A binder for this site on a Lactobacillus-family target, the Lapidilactobacillus acetyltransferase (of a group that includes ribosomal protein N-acetylases), must satisfy two kinds of chemistry at once. Aromatic and aliphatic side chains offer surface to bury, but beside them lie charged residues and exposed backbone groups that give up their water only at a cost.

The target sequence is: MFCYQVDAELQLAIPRLKDAEAVFALIQKDREYLAKWLPWVKQMKSVEAERDFIKTSLANFGSGKSLNLLIWYRGQYAGNISFNTINSENHSADIGYLLGQDFQHLGIMHRSVAALLAIGFTEYQLEKIVIKAATGNQPSNQVIQKLGLHHDGIERHAEMINQQWLDLDVYSILKSEWQHA

The starting design, a helical minibinder of 63 residues, is: MRKLFLKMLEALMKDYAEDLKGESDEEKQYFVDVFRAAFKYFGIDEELAERLMDEFEEDLYDN

The predicted pose of the binder on its target:
């Protein structure tokens, strides 16, 4: 399998169909934990559903609409990091991610976001990359703040999760600001 | 610059050709269309793209 090598222990890879088993196993184990901020995991109920998601992800990759990457940490599937939507007209994209409970506090998400920023500015020729996090999601906000992204503001009532409206902190980084690699 | 995605696409196509063996012709065609679209989106040279697609389809339909 070819992958984007982040460092000695961390790789980002486009999903293969056979990866559906590992992805579903992590979601099944951590469903309640992940559903706090990612309600769609409640509807991921089988390996076949994950396989169908991989197929859609590949089609969107091929048409340049999104990029979904699996995070592999020391040979284990640890989570996903994605450009959820790539806007070809405005040269912008937004980052979403998830990380399994056992893989928290290892610097994985910080390194993975930094790698995806590099992919976006060099391979996708993006002008701007956006990350949003619920105002109450302290771990996600801390990762984004450590990366030094600009805080653009708060998007009020941006998501309905568990029958509550959540506000999102909106962060962005411009191509001219990124040249630190 | 675009060498990263060309290398990723080549390796991904080999993985998918193996993974799709035994699947329906409809599913195989789905990924043929995916990879053809990707070569166009990423601006890969047309002659190189056609060679790589021919190899993929040969591997895909080889029993």
């Amino acid at each position: 399998m070819f992958c984007y090598q982040v460092d000695a222990e961390l790789q980002l890879a486009i999903p293969r169909l056979k990866d559906a088993e590992a992805v579903f196993a992590l979601i099944q184990k951590d469903r309640e934990y992940l559903a706090k901020w990612l309600p769609w995991v409640k509807q991921m109920k089988s390996v076949e559903a994950e396989r169908d998601f991989i197929k859609t992800s590949l089609a969107n990759f091929g048409s340049g609409k999104s990029l979904n990457l699996l995070i592999w940490y020391r040979g284990q599937y640890a989570g996903n990091i994605s450009f959820n939507t790539i806007n070809s007209e405005n040269h912008s994209a937004d980052i979403g991610y998830l990380l399994g409970q056992d893989f928290q506090h290892l610097g994985i998400m910080h390194r993975s976001v930094a790698a995806l920023l590099a992919i976006g500015f060099t391979e996708y020729q993006l002008e701007k990359i956006v990350i949003k996090a619920a105002t109450g999601n302290q771990p996600s906000n801390q990762v984004i703040q450590k990366l030094g992204l600009h805080h653009d503001g708060i998007e009020r009532h941006a998501e309905m999760i568990n029958q509550q409206w959540l506000d999102l902190d909106v962060y962005s980084i411009l191509k001219s600001e990124w040249q630190h690699a | 610059m675009r060498k990263l995605f060309l290398k990723m696409l080549e390796a991904l196509m080999k993985d998918y050709a193996e993974d799709l063996k035994g699947e329906s012709d409809e599913e195989k065609q789905y990924f043929v269309d995916v990879f053809r679209a990707a070569f166009k989106y990423f601006g890969i040279d047309e002659e190189l793209a056609e060679r790589l697609m021919d190899e993929f389809e040969e591997d895909l339909y080889d029993n």

All structures and changes in binding described here come from computation, not experiment. Initially, the binder's first helix lies against target Phe2, Ile14 and Arg16, while its second follows the target from Arg51 to Gly64. Each step modifies the working design, the best sequence so far.

The first step, Met1Leu + Phe5Glu + Asp19Val + Phe31Ile, gives a much poorer predicted binder. Binder Phe5 rests against target Glu123 and Tyr124, whereas glutamate loses the tyrosine and brings a like charge near Glu123. Binder Ile31 only grazes target Leu58, where phenylalanine covers Leu17, Lys55 and Leu58. Repulsion and lost packing may both contribute, and the starting design is retained.

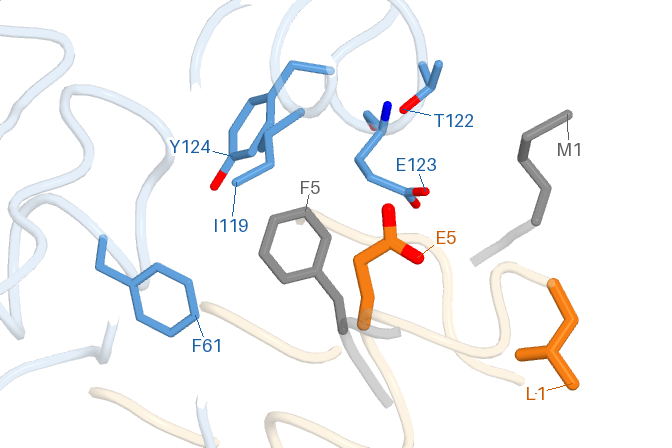
Phe5Glu and Met1Leu, with old side chains in gray, new ones in orange, and target residues including Glu123 and Tyr124 in blue. Throughout, dashed lines are the polar contacts of just the one model drawn; a bond that most other predictions lack is treated as absent in the text.

With Met8Val, in the first helix, the modelled interface improves. Valine keeps target Phe2 and exchanges Ile14 for Phe61, so its compact branched shape may suit the space between the rings. Elsewhere, binder Asp19 gains a hydrogen bond to the backbone of target Lys18, and binder Phe35 meets target Leu58. Val8 enters the working design.

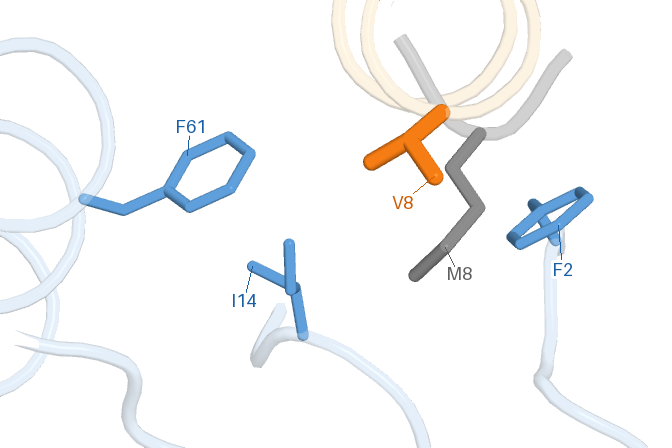
Met8Val with target Phe2, Ile14 and Phe61.

Asp15Tyr, further along that helix, is expected to hurt. Both side chains lie against target Arg16, but tyrosine removes a negative charge from a basic neighbourhood, and binder Asp19 loses its hydrogen bond to the backbone of target Leu17. The larger residue may unsettle its neighbours, and Asp15 stays.

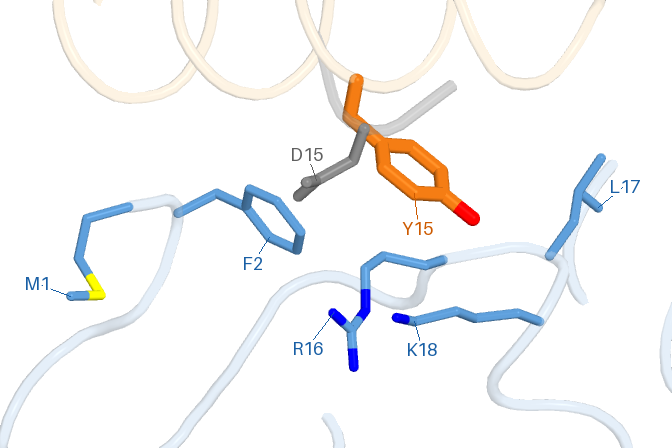
Asp15Tyr near target Arg16, Leu17 and Lys18.

On introducing Leu9Tyr, the modelled interaction gets much weaker. Tyrosine actually makes fuller contact with target Phe61 than leucine does, but binder Leu4 leaves target Phe2 and binder Asp19 loses its bond to the target Lys18 backbone. Accommodating the ring may displace the first helix. The substitution is discarded.

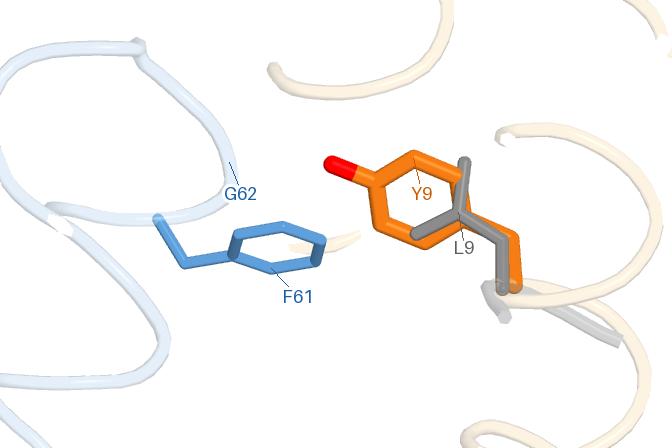
Leu9Tyr beside target Phe61 and Gly62.

Asp15Glu yields a poorer predicted binder. The longer acid forms salt bridges with target Arg16 and Lys18, yet binder Asp19 loses its hydrogen bonds to the backbone of target Leu17 and Lys18. Since tyrosine also disturbs Asp19, the short aspartate, which is kept, may matter because it leaves that neighbour well placed.

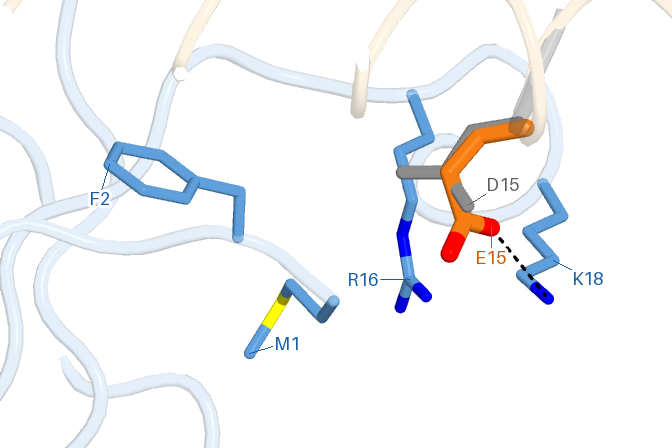
Asp15Glu with target Arg16 and Lys18.

Lys7Ile leaves predicted binding essentially unchanged. Either residue leans on target Phe2 from the first helix, suggesting that the hydrocarbon portion of lysine already supplies what this contact needs. The working design keeps Lys7.

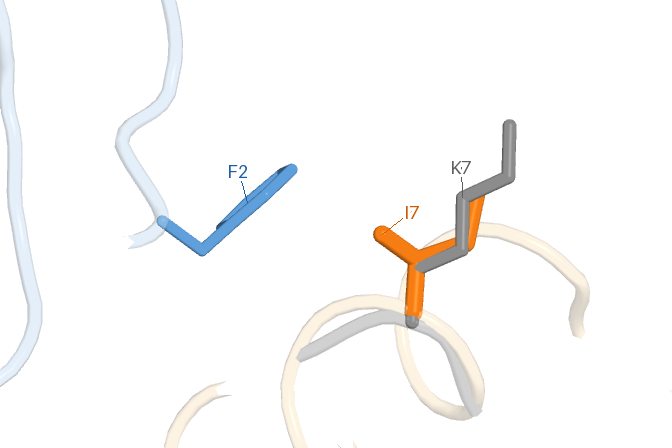
Lys7Ile against target Phe2.

When Tyr30Phe is made in the second helix, the modelled interface deteriorates. The ring still touches target Lys55 and adds Ala59, but without the hydroxyl it cannot hydrogen bond to the Lys55 backbone. Binder Asp19 also loses its bonds to the target backbone. A polar contact appears useful here, and tyrosine is retained.

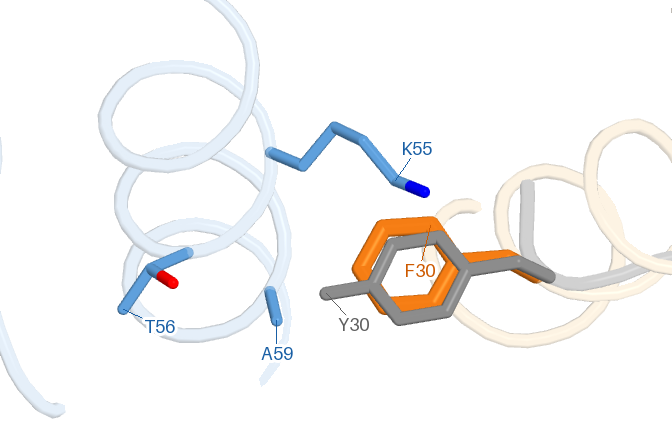
Tyr30Phe alongside target Lys55, Thr56 and Ala59.

Arg2Leu + Phe5Tyr + Leu20His + Tyr30Thr produces a far poorer predicted binder and is set aside. Beforehand, binder Phe5 contacts target Phe61, Glu123 and Tyr124, binder Leu20 contacts target Leu17, and binder Tyr30 bonds to target Lys55. The variant cannot be placed reliably on the target, so no new contacts are available to explain the result.

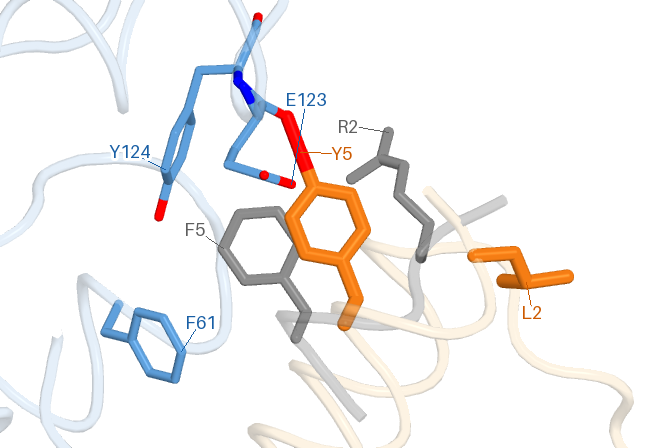
Phe5Tyr and Arg2Leu with target Phe61, Glu123 and Tyr124.

Ala38His is expected to hurt greatly. Alanine in the second helix sits against target Gly62, while histidine also reaches Leu58 and Phe61 and hydrogen bonds to the backbone of Leu58 and Gly62. These gains do not explain the outcome, although burying a bulky polar ring where the helices approach closely could be costly. Alanine remains.

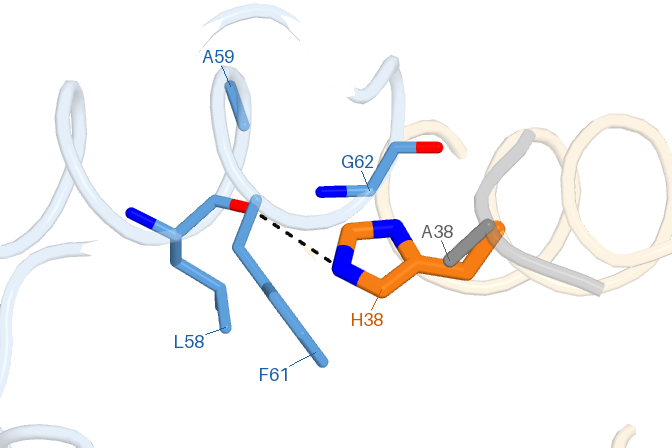
Ala38His facing target Leu58, Phe61 and Gly62.

With Phe42Tyr, the modelled interaction gets stronger. This second-helix ring keeps its contact with target Phe61, adds one with Tyr124, and now hydrogen bonds to both the Phe61 backbone and Tyr124. The hydroxyl probably helps because it finds partners without sacrificing aromatic packing. Tyr42 is carried forward.

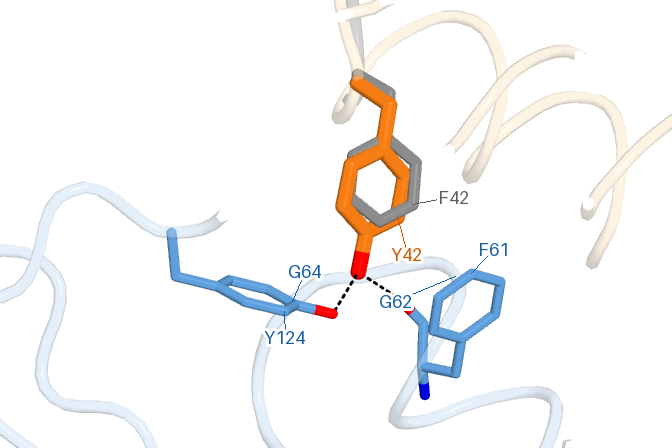
Phe42Tyr near target Phe61 and Tyr124.

Leu9Ile makes no appreciable difference to the modelled interface. Both isomers contact target Phe61, so this position seems to tolerate altered branching far more readily than a tyrosine ring. Leucine is kept.

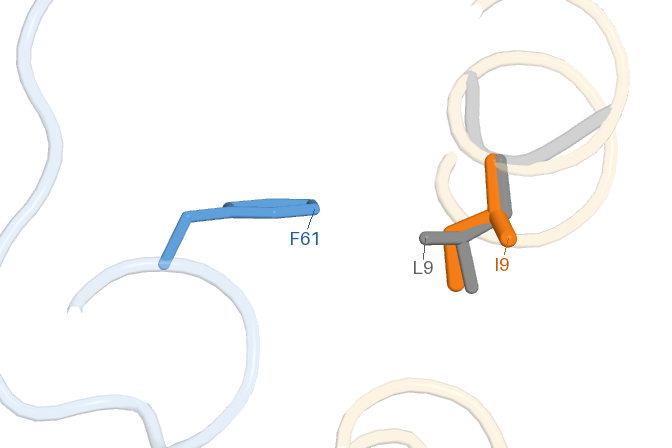
Leu9Ile next to target Phe61.

Under Leu4Gly + Asp15Leu + Tyr16Phe + Glu23Ala, the modelled interface deteriorates. Glycine gives up target Phe2 and Glu123, phenylalanine loses the hydrogen bond to the target Pro15 backbone, and alanine, in the binder's loop, removes the salt bridge to target Arg51. Leucine gains contact with target Met1. The losses plausibly outweigh the gains, though none can be singled out, and the working design stands.

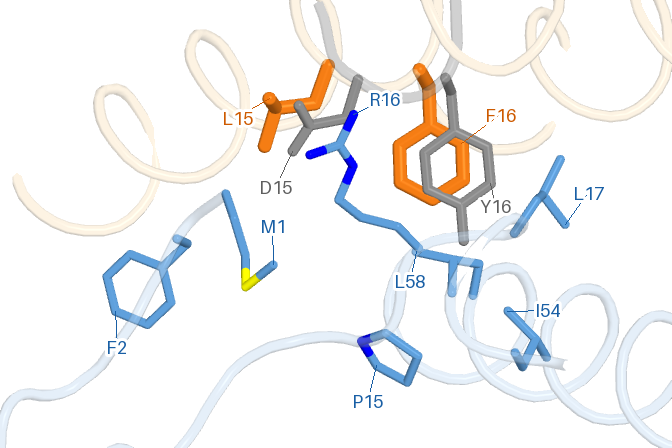
Tyr16Phe and Asp15Leu among target Met1, Pro15, Arg16 and Leu17.

The step Leu9Ala + Glu23Phe + Tyr30Glu + Ala38Thr gives a poorer predicted binder. Binder Glu30 trades a backbone hydrogen bond for a salt bridge with target Lys55, and binder Thr38 adds contact with target Phe61. However, alanine no longer reaches Phe61, and phenylalanine forfeits the salt bridge to target Arg51. Their separate effects are unresolved, and none is adopted.

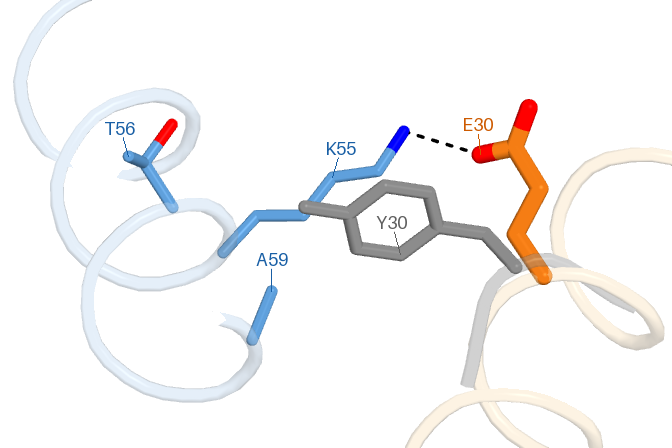
Tyr30Glu with target Lys55, Thr56 and Ala59.

Met1Ser + Tyr30Asp + Val34Ile + Ala37Thr makes a better predicted binder. The backbone of binder Ser1 hydrogen bonds to target Glu123, where methionine has no stable contact. In the second helix, aspartate replaces tyrosine's backbone bond with a salt bridge to target Lys55, isoleucine preserves contact with target Leu58 and Ala59, and threonine reaches target Ser63. The benefit belongs to the group, which joins the working design.

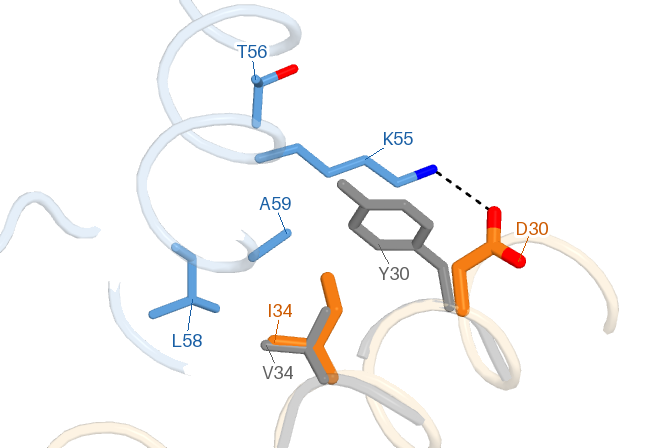
Val34Ile and Tyr30Asp against target Lys55, Leu58 and Ala59.

After Phe35Gly, the modelled interaction gets weaker. Phenylalanine rests on target Leu58, whereas glycine makes no lasting contact and may also destabilize the second helix. Phe35 is retained.

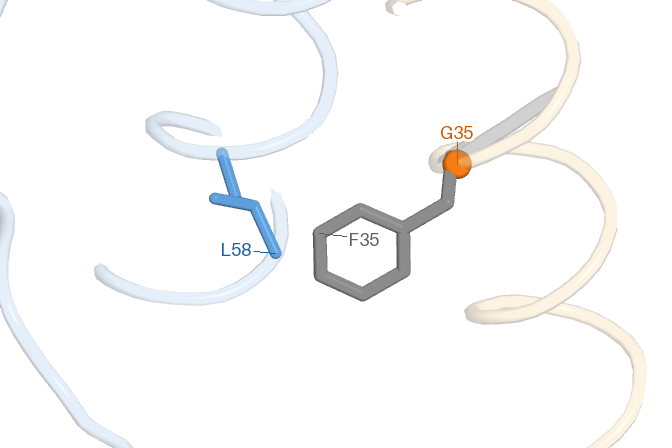
Phe35Gly beside target Leu58.

The best design overall, a far better predicted binder than the start, has a confidently modelled interface and carries Met1Ser + Met8Val + Tyr30Asp + Val34Ile + Ala37Thr + Phe42Tyr.

Its sequence is: SRKLFLKVLEALMKDYAEDLKGESDEEKQDFVDIFRTAFKYYGIDEELAERLMDEFEEDLYDN

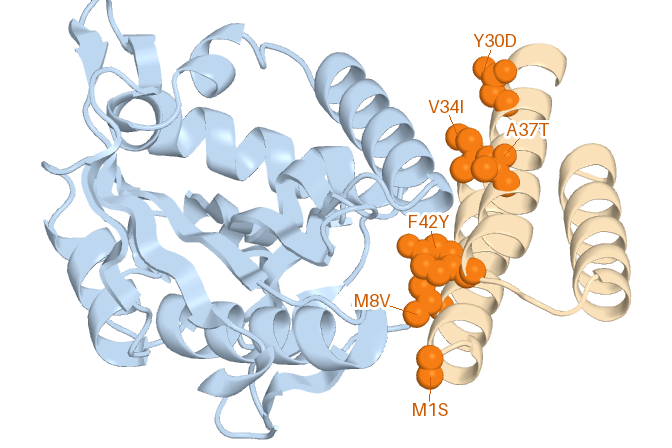
The final complex, with the target pale blue, the binder pale orange, and side chains that differ from the start as orange spheres.

For this target, the predictions favor a closely fitted nonpolar core. On the binder's first helix, that means phenylalanine at 5, compact valine at 8 and leucine or isoleucine at 9, together covering target Phe2 and Phe61. On the second, Phe31, Phe35 and a branched aliphatic residue at 34 surround target Leu58, small Ala38 faces target Gly62, and Tyr42 combines packing with hydrogen bonds to target Phe61 and Tyr124.

Around this core, the favored design uses binder Tyr16 and Asp19 to bond to the target backbone, keeps the short Asp15 beside them, and sets acids at 23, 27 and 30 against target Arg51 and Lys55, although several of these preferences rest on combined substitutions or contacts alone. The predictions disfavor bulky polar rings at binder positions 9 and 38, longer residues at 15, phenylalanine at 30, glycine at 35 and, probably, an acid facing target Glu123. They also caution against gaining a new contact at the expense of existing hydrogen bonds to the backbone of target Leu17 and Lys18.